Designing a minibinder against RuvA

A tryptophan, the largest of the amino acids, sits on a helix in the site we are about to explore. It belongs to our target, RuvA from Pseudomonadota, a subunit of the complex that drives Holliday junction branch migration. Every structure and binding effect here comes from computation, with nothing measured at the bench.

Here is the target: MIGKLKGKVDAIGESHLVIDVNGVGYEVQASTKTLRNLKVGDDVALTIDTHVREDAIRLFGFQSEFERSWFRTLQTIQGVGAKVALSVLGVMAPQDLANAVAFGNWAAVEEAPGVGKKLAQRIVLELKDKAPALSLGGHNIPAGGAGMAAPGPSMPPSSLAFAEALSALTNLGYNPAQANAAVAVASQELGDAADTAALIKRSLKELAR

And here is the starting minibinder, 70 residues long: SDEAEKIIVALMYLQLLLLAKQGGDFSDEFFEEMKEEARNYARRSKNPEIIREFKEFVEILDHIQARLNQ

Predicted structure:
Amino acid sequence: MIGKLKGKVDAIGESHLVIDVNGVGYEVQASTKTLRNLKVGDDVALTIDTHVREDAIRLFGFQSEFERSWFRTLQTIQGVGAKVALSVLGVMAPQDLANAVAFGNWAAVEEAPGVGKKLAQRIVLELKDKAPALSLGGHNIPAGGAGMAAPGPSMPPSSLAFAEALSALTNLGYNPAQANAAVAVASQELGDAADTAALIKRSLKELAR
Amino acid sequence: SDEAEKIIVALMYLQLLLLAKQGGDFSDEFFEEMKEEARNYARRSKNPEIIREFKEFVEILDHIQARLNQ
């Protein structure tokens, strides 16, 4: 809904700011890292993520689309809501977070207020476990089945992965015939053990030729 | 280090795929920022295969961005 706000900083609190946009003050929740860089009276432009509930509209502000993408990615982890995600981004730039996950450095994530050892380890572990499925195609298929913990016994994994890959490619704007042809090539090259993420990665390479 | 760089490539693919599954609006700013990050990692890497992976990711983003802007 609201994707960007440009205005002047009217007030700065502990976890939010007010942006004056032509006389309208928008309350925007932001990380401490974002708030530290601002002073009352500054010109500001923030990328916004809008959360709408029946009784509230909440605005979350970011310095970039990349940072907003990380905010959304963090919230895919059990126990990580908007407040925790902002807390993490308050101590870590997106590149620092990516490196912490890559090196298994959960202690850096634990520095975020409201993030204890167990949650910090979960953040790093779940993102690190999701990543190997995407990095190497069929050669380093993850041994863990956490994302498959409750699969239906009648659904073959290769059929489900093919369907999910096709759906993702059509959401990226490829027509169904293009997407189907690309996933078919990817499935043939990677074999029946390929998961959804591996199929999509290889399909995108095929489509980008 | 090579394993860490492979994980970083995969995290960038994860971010793209999560946005696609959510049906969110892709902006030119998202594509430009993701490409710049991938180029930065490619410049820092010492492994030619890892450099190629980041450059391939940039090419994929270029292709998707061009198709969405038709």

Mutations are always in the binder, and each variant is made from the best design so far, which we call the current lead.

We begin with S27T, which adds a methyl group to a loop serine. The starting design has no reliable placement on the target, so we cannot say what S27 touches. Predicted affinity is about maintained. The variant cannot be placed either, and we keep the starting design.

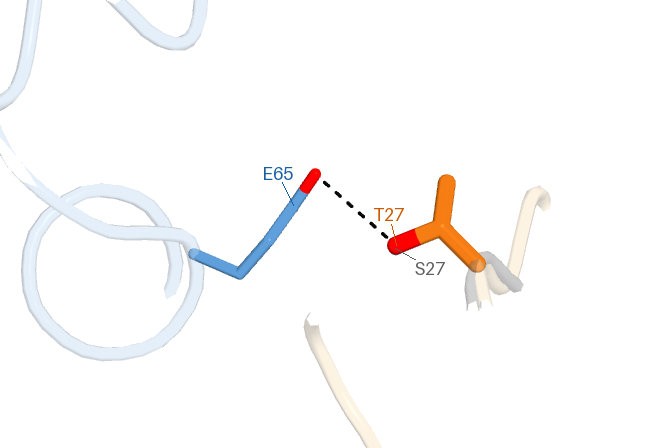
S27T near target E65, with the old side chain in gray, the new one in orange and the target in blue. Throughout, dashed lines are the polar contacts of just the one model drawn; the discussion ignores those that don't recur across predictions.

Next, Q15M/S27T/H63D combines that mutation with changes in helices 1 and 3, again with no known contacts to start from. This binder is predicted to stick about as well as the current lead. Its position remains uncertain, and nothing is carried forward.

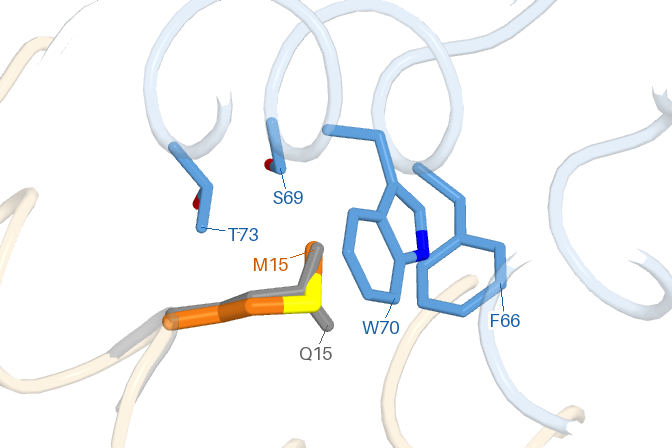
Q15M with target F66, S69, W70 and T73.

Q15H/L68R puts an imidazole ring in helix 1 and a positive charge in helix 3, replacing residues whose partners are unknown. The pair boosts predicted affinity and becomes the current lead. We now have a credible complex: binder H15 lies against target S69 and W70 and hydrogen bonds to S69, while binder R68 bonds to the backbone of target N171. Either polar anchor could help settle the binder.

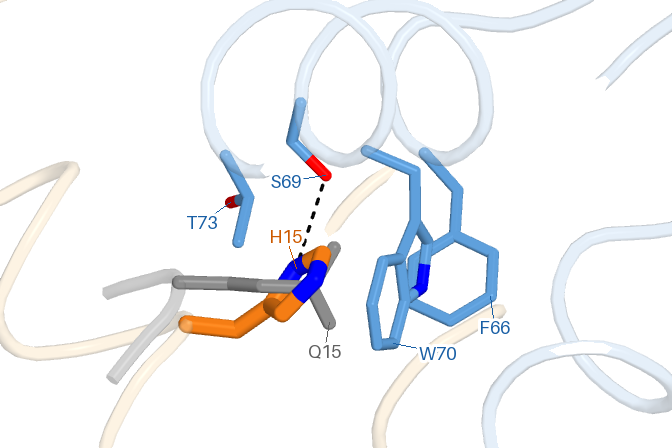
Q15H with target F66, S69, W70 and T73.

Now consider L14Y/H63S. In helix 1, L14 rests on target K130; in helix 3, H63 touches target Y174 and A208 and hydrogen bonds to Y174 and the L207 backbone. Computed affinity stays about level, so the lead stands. Y14 adds a bond to K130 and contact with target L134, and binder H15 gains a bond to target T73. S63 keeps the Y174 bond but loses L207, so gains and losses may cancel.

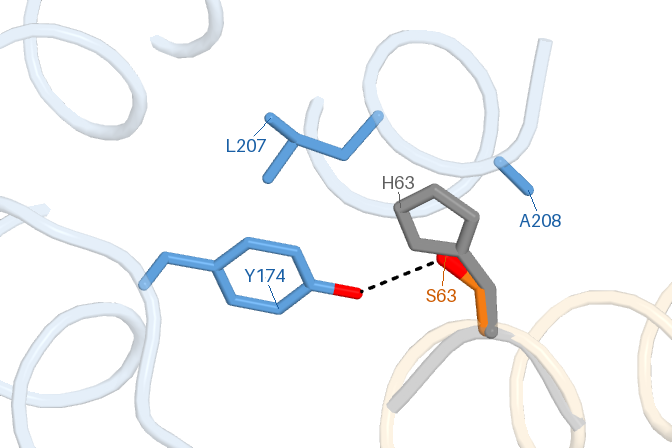
H63S with target Y174, L207 and A208.

F30V/E56Y changes a helix 2 phenylalanine lying against target E65 and F66, and a helix 3 glutamate that forms a salt bridge with target K205. This binder is expected to stick worse than the current lead, and we drop it. It has no dependable placement. The lost aromatic surface, the lost charge pair or both could be responsible.

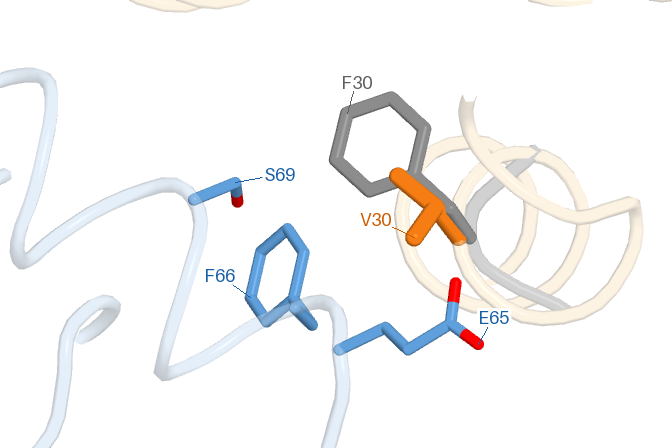
F30V with target E65, F66 and S69.

In L18T/S27T, the helix 1 leucine starts out against target T73, and the loop serine hydrogen bonds to target E65. These mutations raise predicted affinity, and we keep both. T18 touches target R72, T27 both bonds to and leans on E65, and binder L14 and H15 now engage T73. Perhaps the smaller residue at 18 lets its neighbors approach. S27T alone made little difference, but that was before the binder had a defined position, so the credit stays shared.

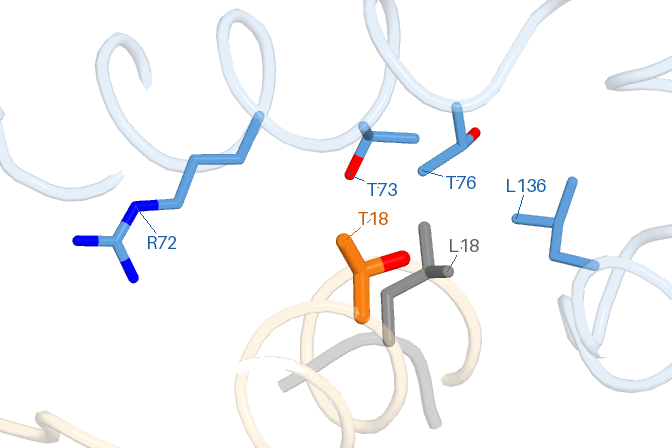
L18T with target R72, T73, T76 and L136.

G24F puts an aromatic ring on a loop glycine that only grazes target N171. Predicted affinity improves greatly, and this becomes the current lead. F24 lies across target R68, S69 and R72. Arginines offer long hydrocarbon stems and flat charged ends, both good partners for a ring, so the phenylalanine probably covers surface that glycine leaves unused.

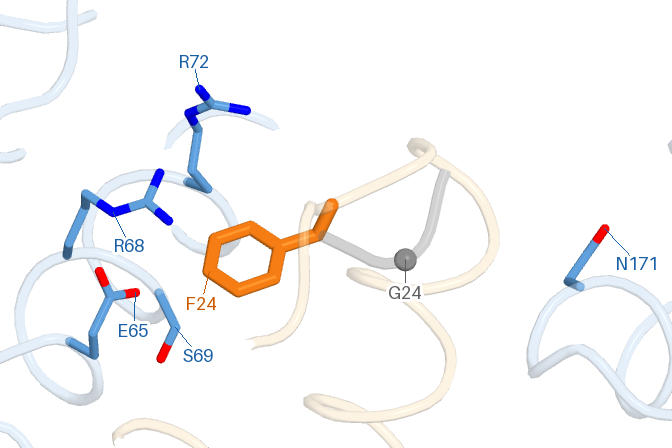
G24F with target E65, R68, S69, R72 and N171.

A10I/L19S enlarges one helix 1 residue, which touches target A131, and shrinks another, which touches target S69. The binder bearing them is predicted to stick far worse, and is set aside. No trustworthy complex emerges. Isoleucine may crowd a close approach, or serine may give up useful packing.

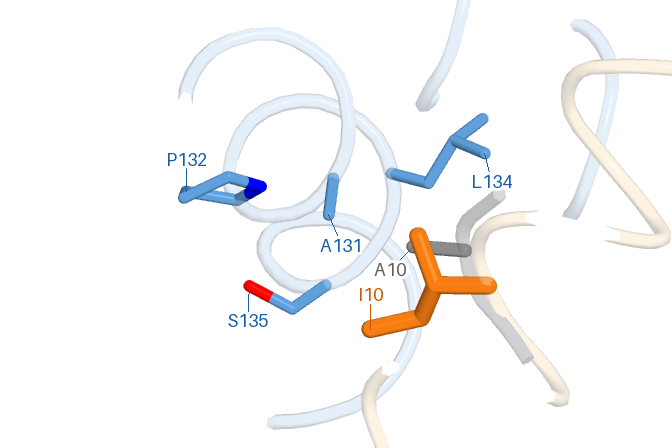
A10I with target A131, P132, L134 and S135.

L11R/E29F/R67E alters every helix. L11 nestles among target A98, V101, L127 and A131; E29 sits by the like-charged target E65; and R67 touches target Y174 and bonds to the G173 backbone. The combination severely compromises predicted affinity and is dropped. The binder can no longer be placed with confidence. A charge in leucine's hydrophobic pocket is a natural suspect, though the other mutations may contribute.

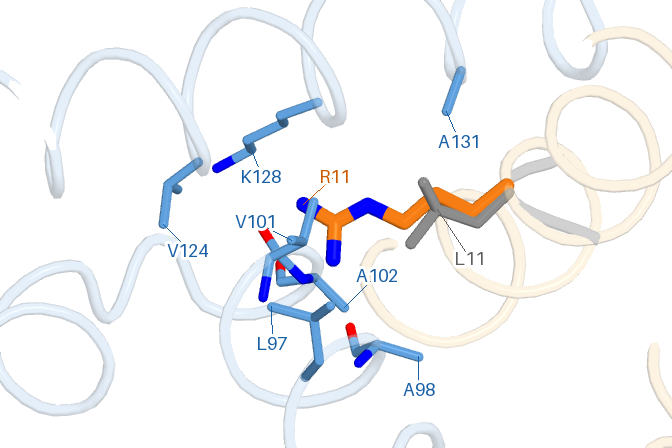
L11R, laid onto the earlier design's pose, with target A98, V101, A102, K128 and A131.

A4Q/L16Y/E37R replaces two helix 1 residues, which touch target F103 and L172 respectively, and a helix 2 glutamate resting on target F66. Computed affinity worsens sharply, and the lead stands. With no reliable arrangement to inspect, we can only suggest that the added bulk or the reversed charge fits poorly.

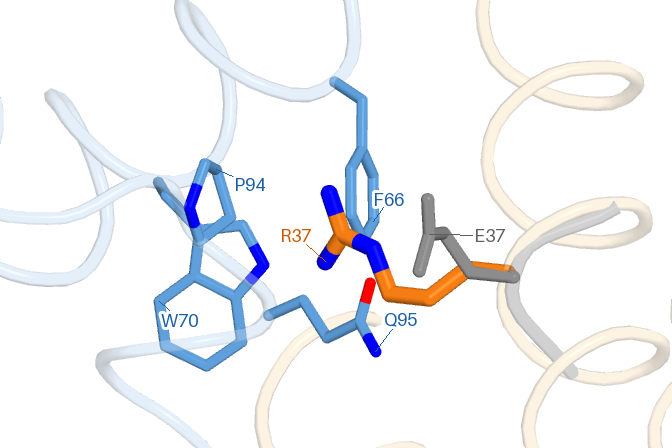
E37R, laid onto the earlier design's pose, with target F66, W70, P94 and Q95.

Take A20Y/F24I/H63F. In helix 1, A20 meets target N171 and L172; F24 covers target R68, S69 and R72; and H63 bonds to target Y174 and the L207 backbone. This binder is expected to stick far worse, and we discard it. Its placement is uncertain too. Tyrosine may be too large, isoleucine lacks the flat ring, and phenylalanine cannot make histidine's hydrogen bonds, so any of them could matter.

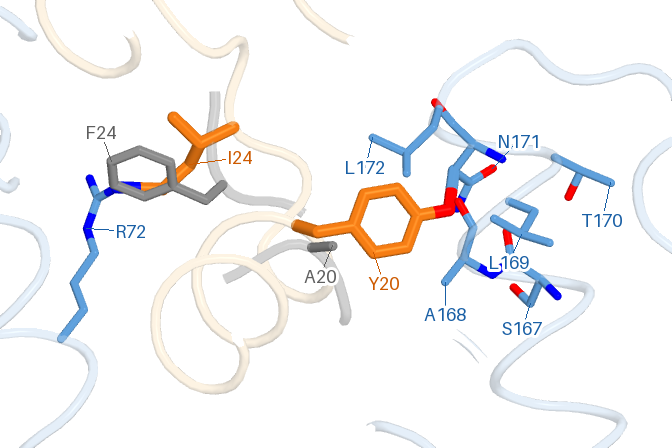
A20Y and F24I with target R72, A168, N171 and L172.

A10G/L17F/H63D revisits the alanine against target A131 and the histidine bonded to target Y174, and changes a helix 1 leucine touching target L134, L172 and I200. Together they boost predicted affinity, and all are carried forward. F17 reaches target A197, I200, K201 and L204, G10 just brushes A131 and P132, and D63 retains the Y174 bond. The ring plausibly fills a largely hydrophobic patch while glycine makes room, but no variant separates these effects.

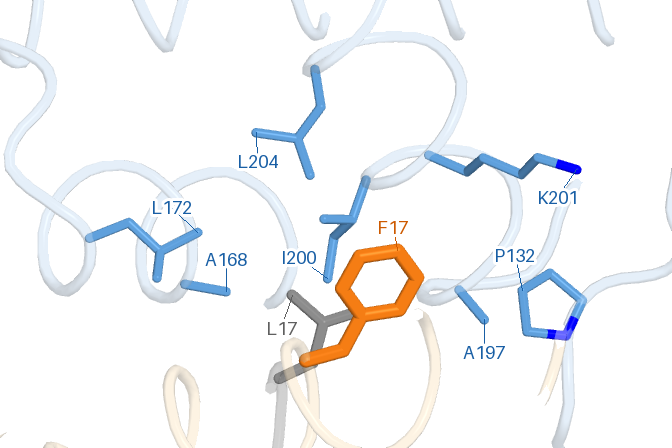
L17F with target L172, A197, I200, K201 and L204.

E29L/E33M removes two charges from helix 2. E29 is close to target E65, while E33 touches target F66 and hydrogen bonds to the backbone of E65 and F66. Modelled affinity falls steeply, so both glutamates stay. L29 merely skims target K4, and M33 rests on E65 without the backbone bonds. Losing those bonds may outweigh any relief of charge repulsion.

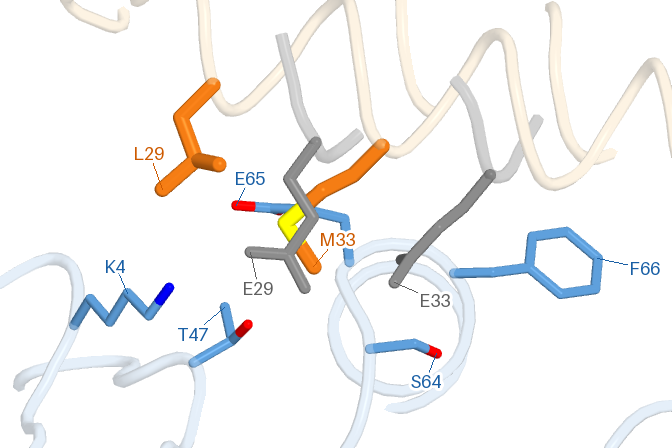
E33M and E29L with target K4, S64, E65 and F66.

H15M/F24G replaces the histidine, by now hydrogen bonded to target S69, W70 and T73, and removes the ring over target R68, S69 and R72. This binder is predicted to stick worse than the current lead, which we retain. M15 contacts target F66, S69 and W70 without hydrogen bonds, and G24 has no lasting partner. Either loss could explain the decline.

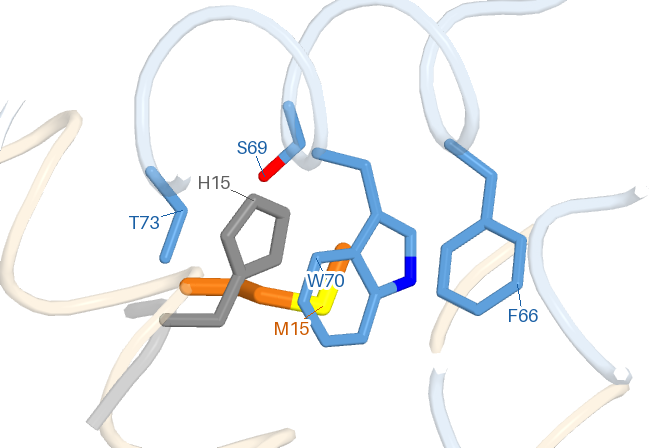
H15M with target F66, S69, W70 and T73.

L11F/E49Q enlarges the leucine among target A98, V101, L127 and A131, and neutralizes a helix 3 glutamate with no consistent contact. The pair badly compromises predicted affinity and is dropped. F11 keeps L127 and A131 but trades A98 and V101 for target W70, while Q49 hardly reaches target L136. Binder A4 and I7 also change partners, suggesting that the ring displaces helix 1.

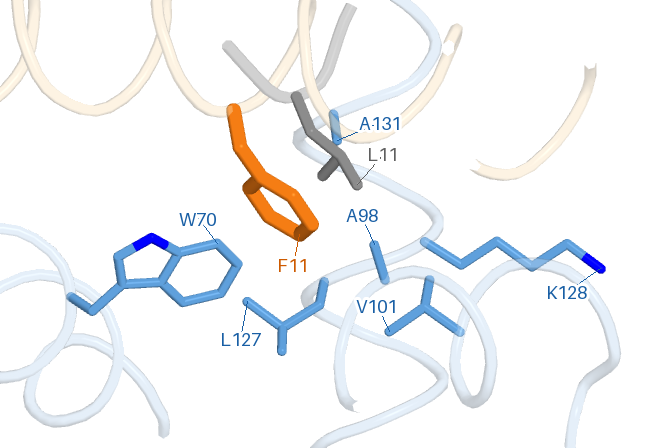
L11F with target W70, A98, V101, L127 and A131.

Now Q22E/R68L. In helix 1, Q22 hydrogen bonds to the backbone of target R72; binder R68 bonds to the backbone of target N171 and L172 and lies against L172. Predicted affinity improves, and both mutations join the lead. Those bonds disappear, leaving E22 against target T76 and the restored L68 against L172. The contacts do not readily explain the gain, though glutamate may suit the positive charge of nearby R72.

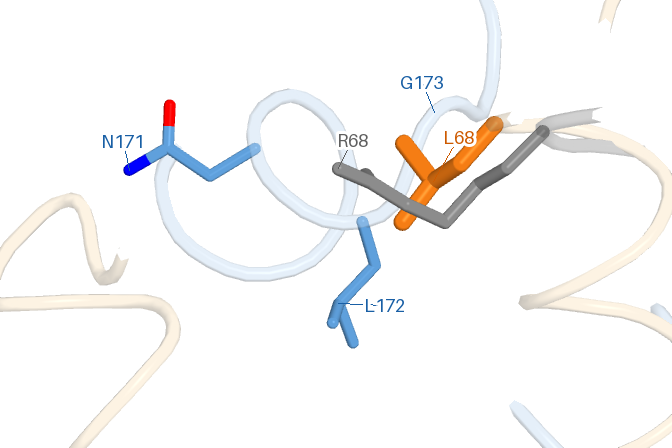
Binder R68L with target N171, L172 and G173.

H15M on its own changes the residue that rests on target S69 and W70 and hydrogen bonds to both and to T73. The binder bearing it is predicted to stick far worse, so histidine stays. Methionine touches all of these residues and target F66, but bonds to none, and binder T18 loses its contacts with T73 and T76. Here the mutation is isolated, and the likely lesson is that nonpolar contact cannot replace this polar network.

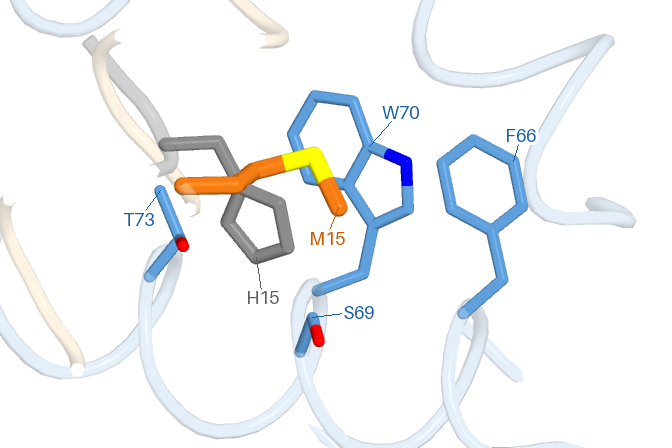
H15M with target F66, S69, W70 and T73.

The best design overall is therefore the lead that emerges from Q22E/R68L. It differs from the start by A10G/Q15H/L17F/L18T/Q22E/G24F/S27T/H63D, is predicted to bind far better, and has a confidently modelled interface.

Its sequence is: SDEAEKIIVGLMYLHLFTLAKEGFDFTDEFFEEMKEEARNYARRSKNPEIIREFKEFVEILDDIQARLNQ

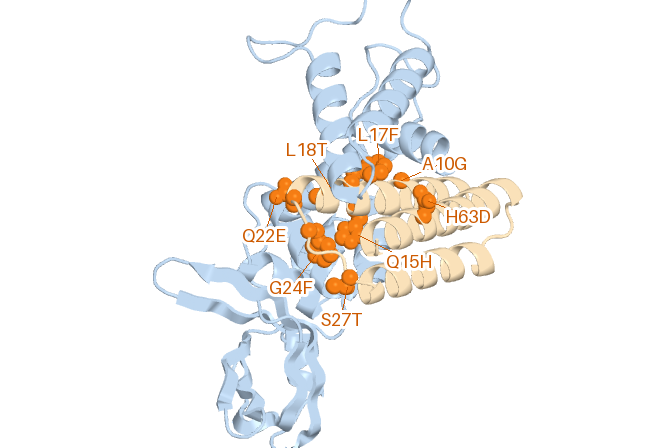
The final complex, with the target in pale blue, the binder in pale orange and side chains that differ from the start as orange spheres.

So what does RuvA want from a binder? The predictions most clearly favor histidine at binder position 15, hydrogen bonding to target S69, W70 and T73, and phenylalanine at 24, lying over target R68, S69 and R72. Each is supported by a single mutation.

The remaining preferences come from combined mutations and are less certain. The predictions favor leucine at 11 for the target pocket of A98, V101, L127 and A131, a large hydrophobic residue at 17 beside target A197 and I200, small residues at 4, 10 and 20, and threonines at 18 and 27. They also favor keeping phenylalanine at 30, glutamate at 33 for the backbone of target E65 and F66, glutamate at 56 for target K205, and a hydrogen bonding partner at 63 for target Y174. They argue against charge or extra bulk in the leucine pocket, large side chains where helix 1 runs close to the target, and nonpolar replacements for the hydrogen bonding residues at 15 and 33.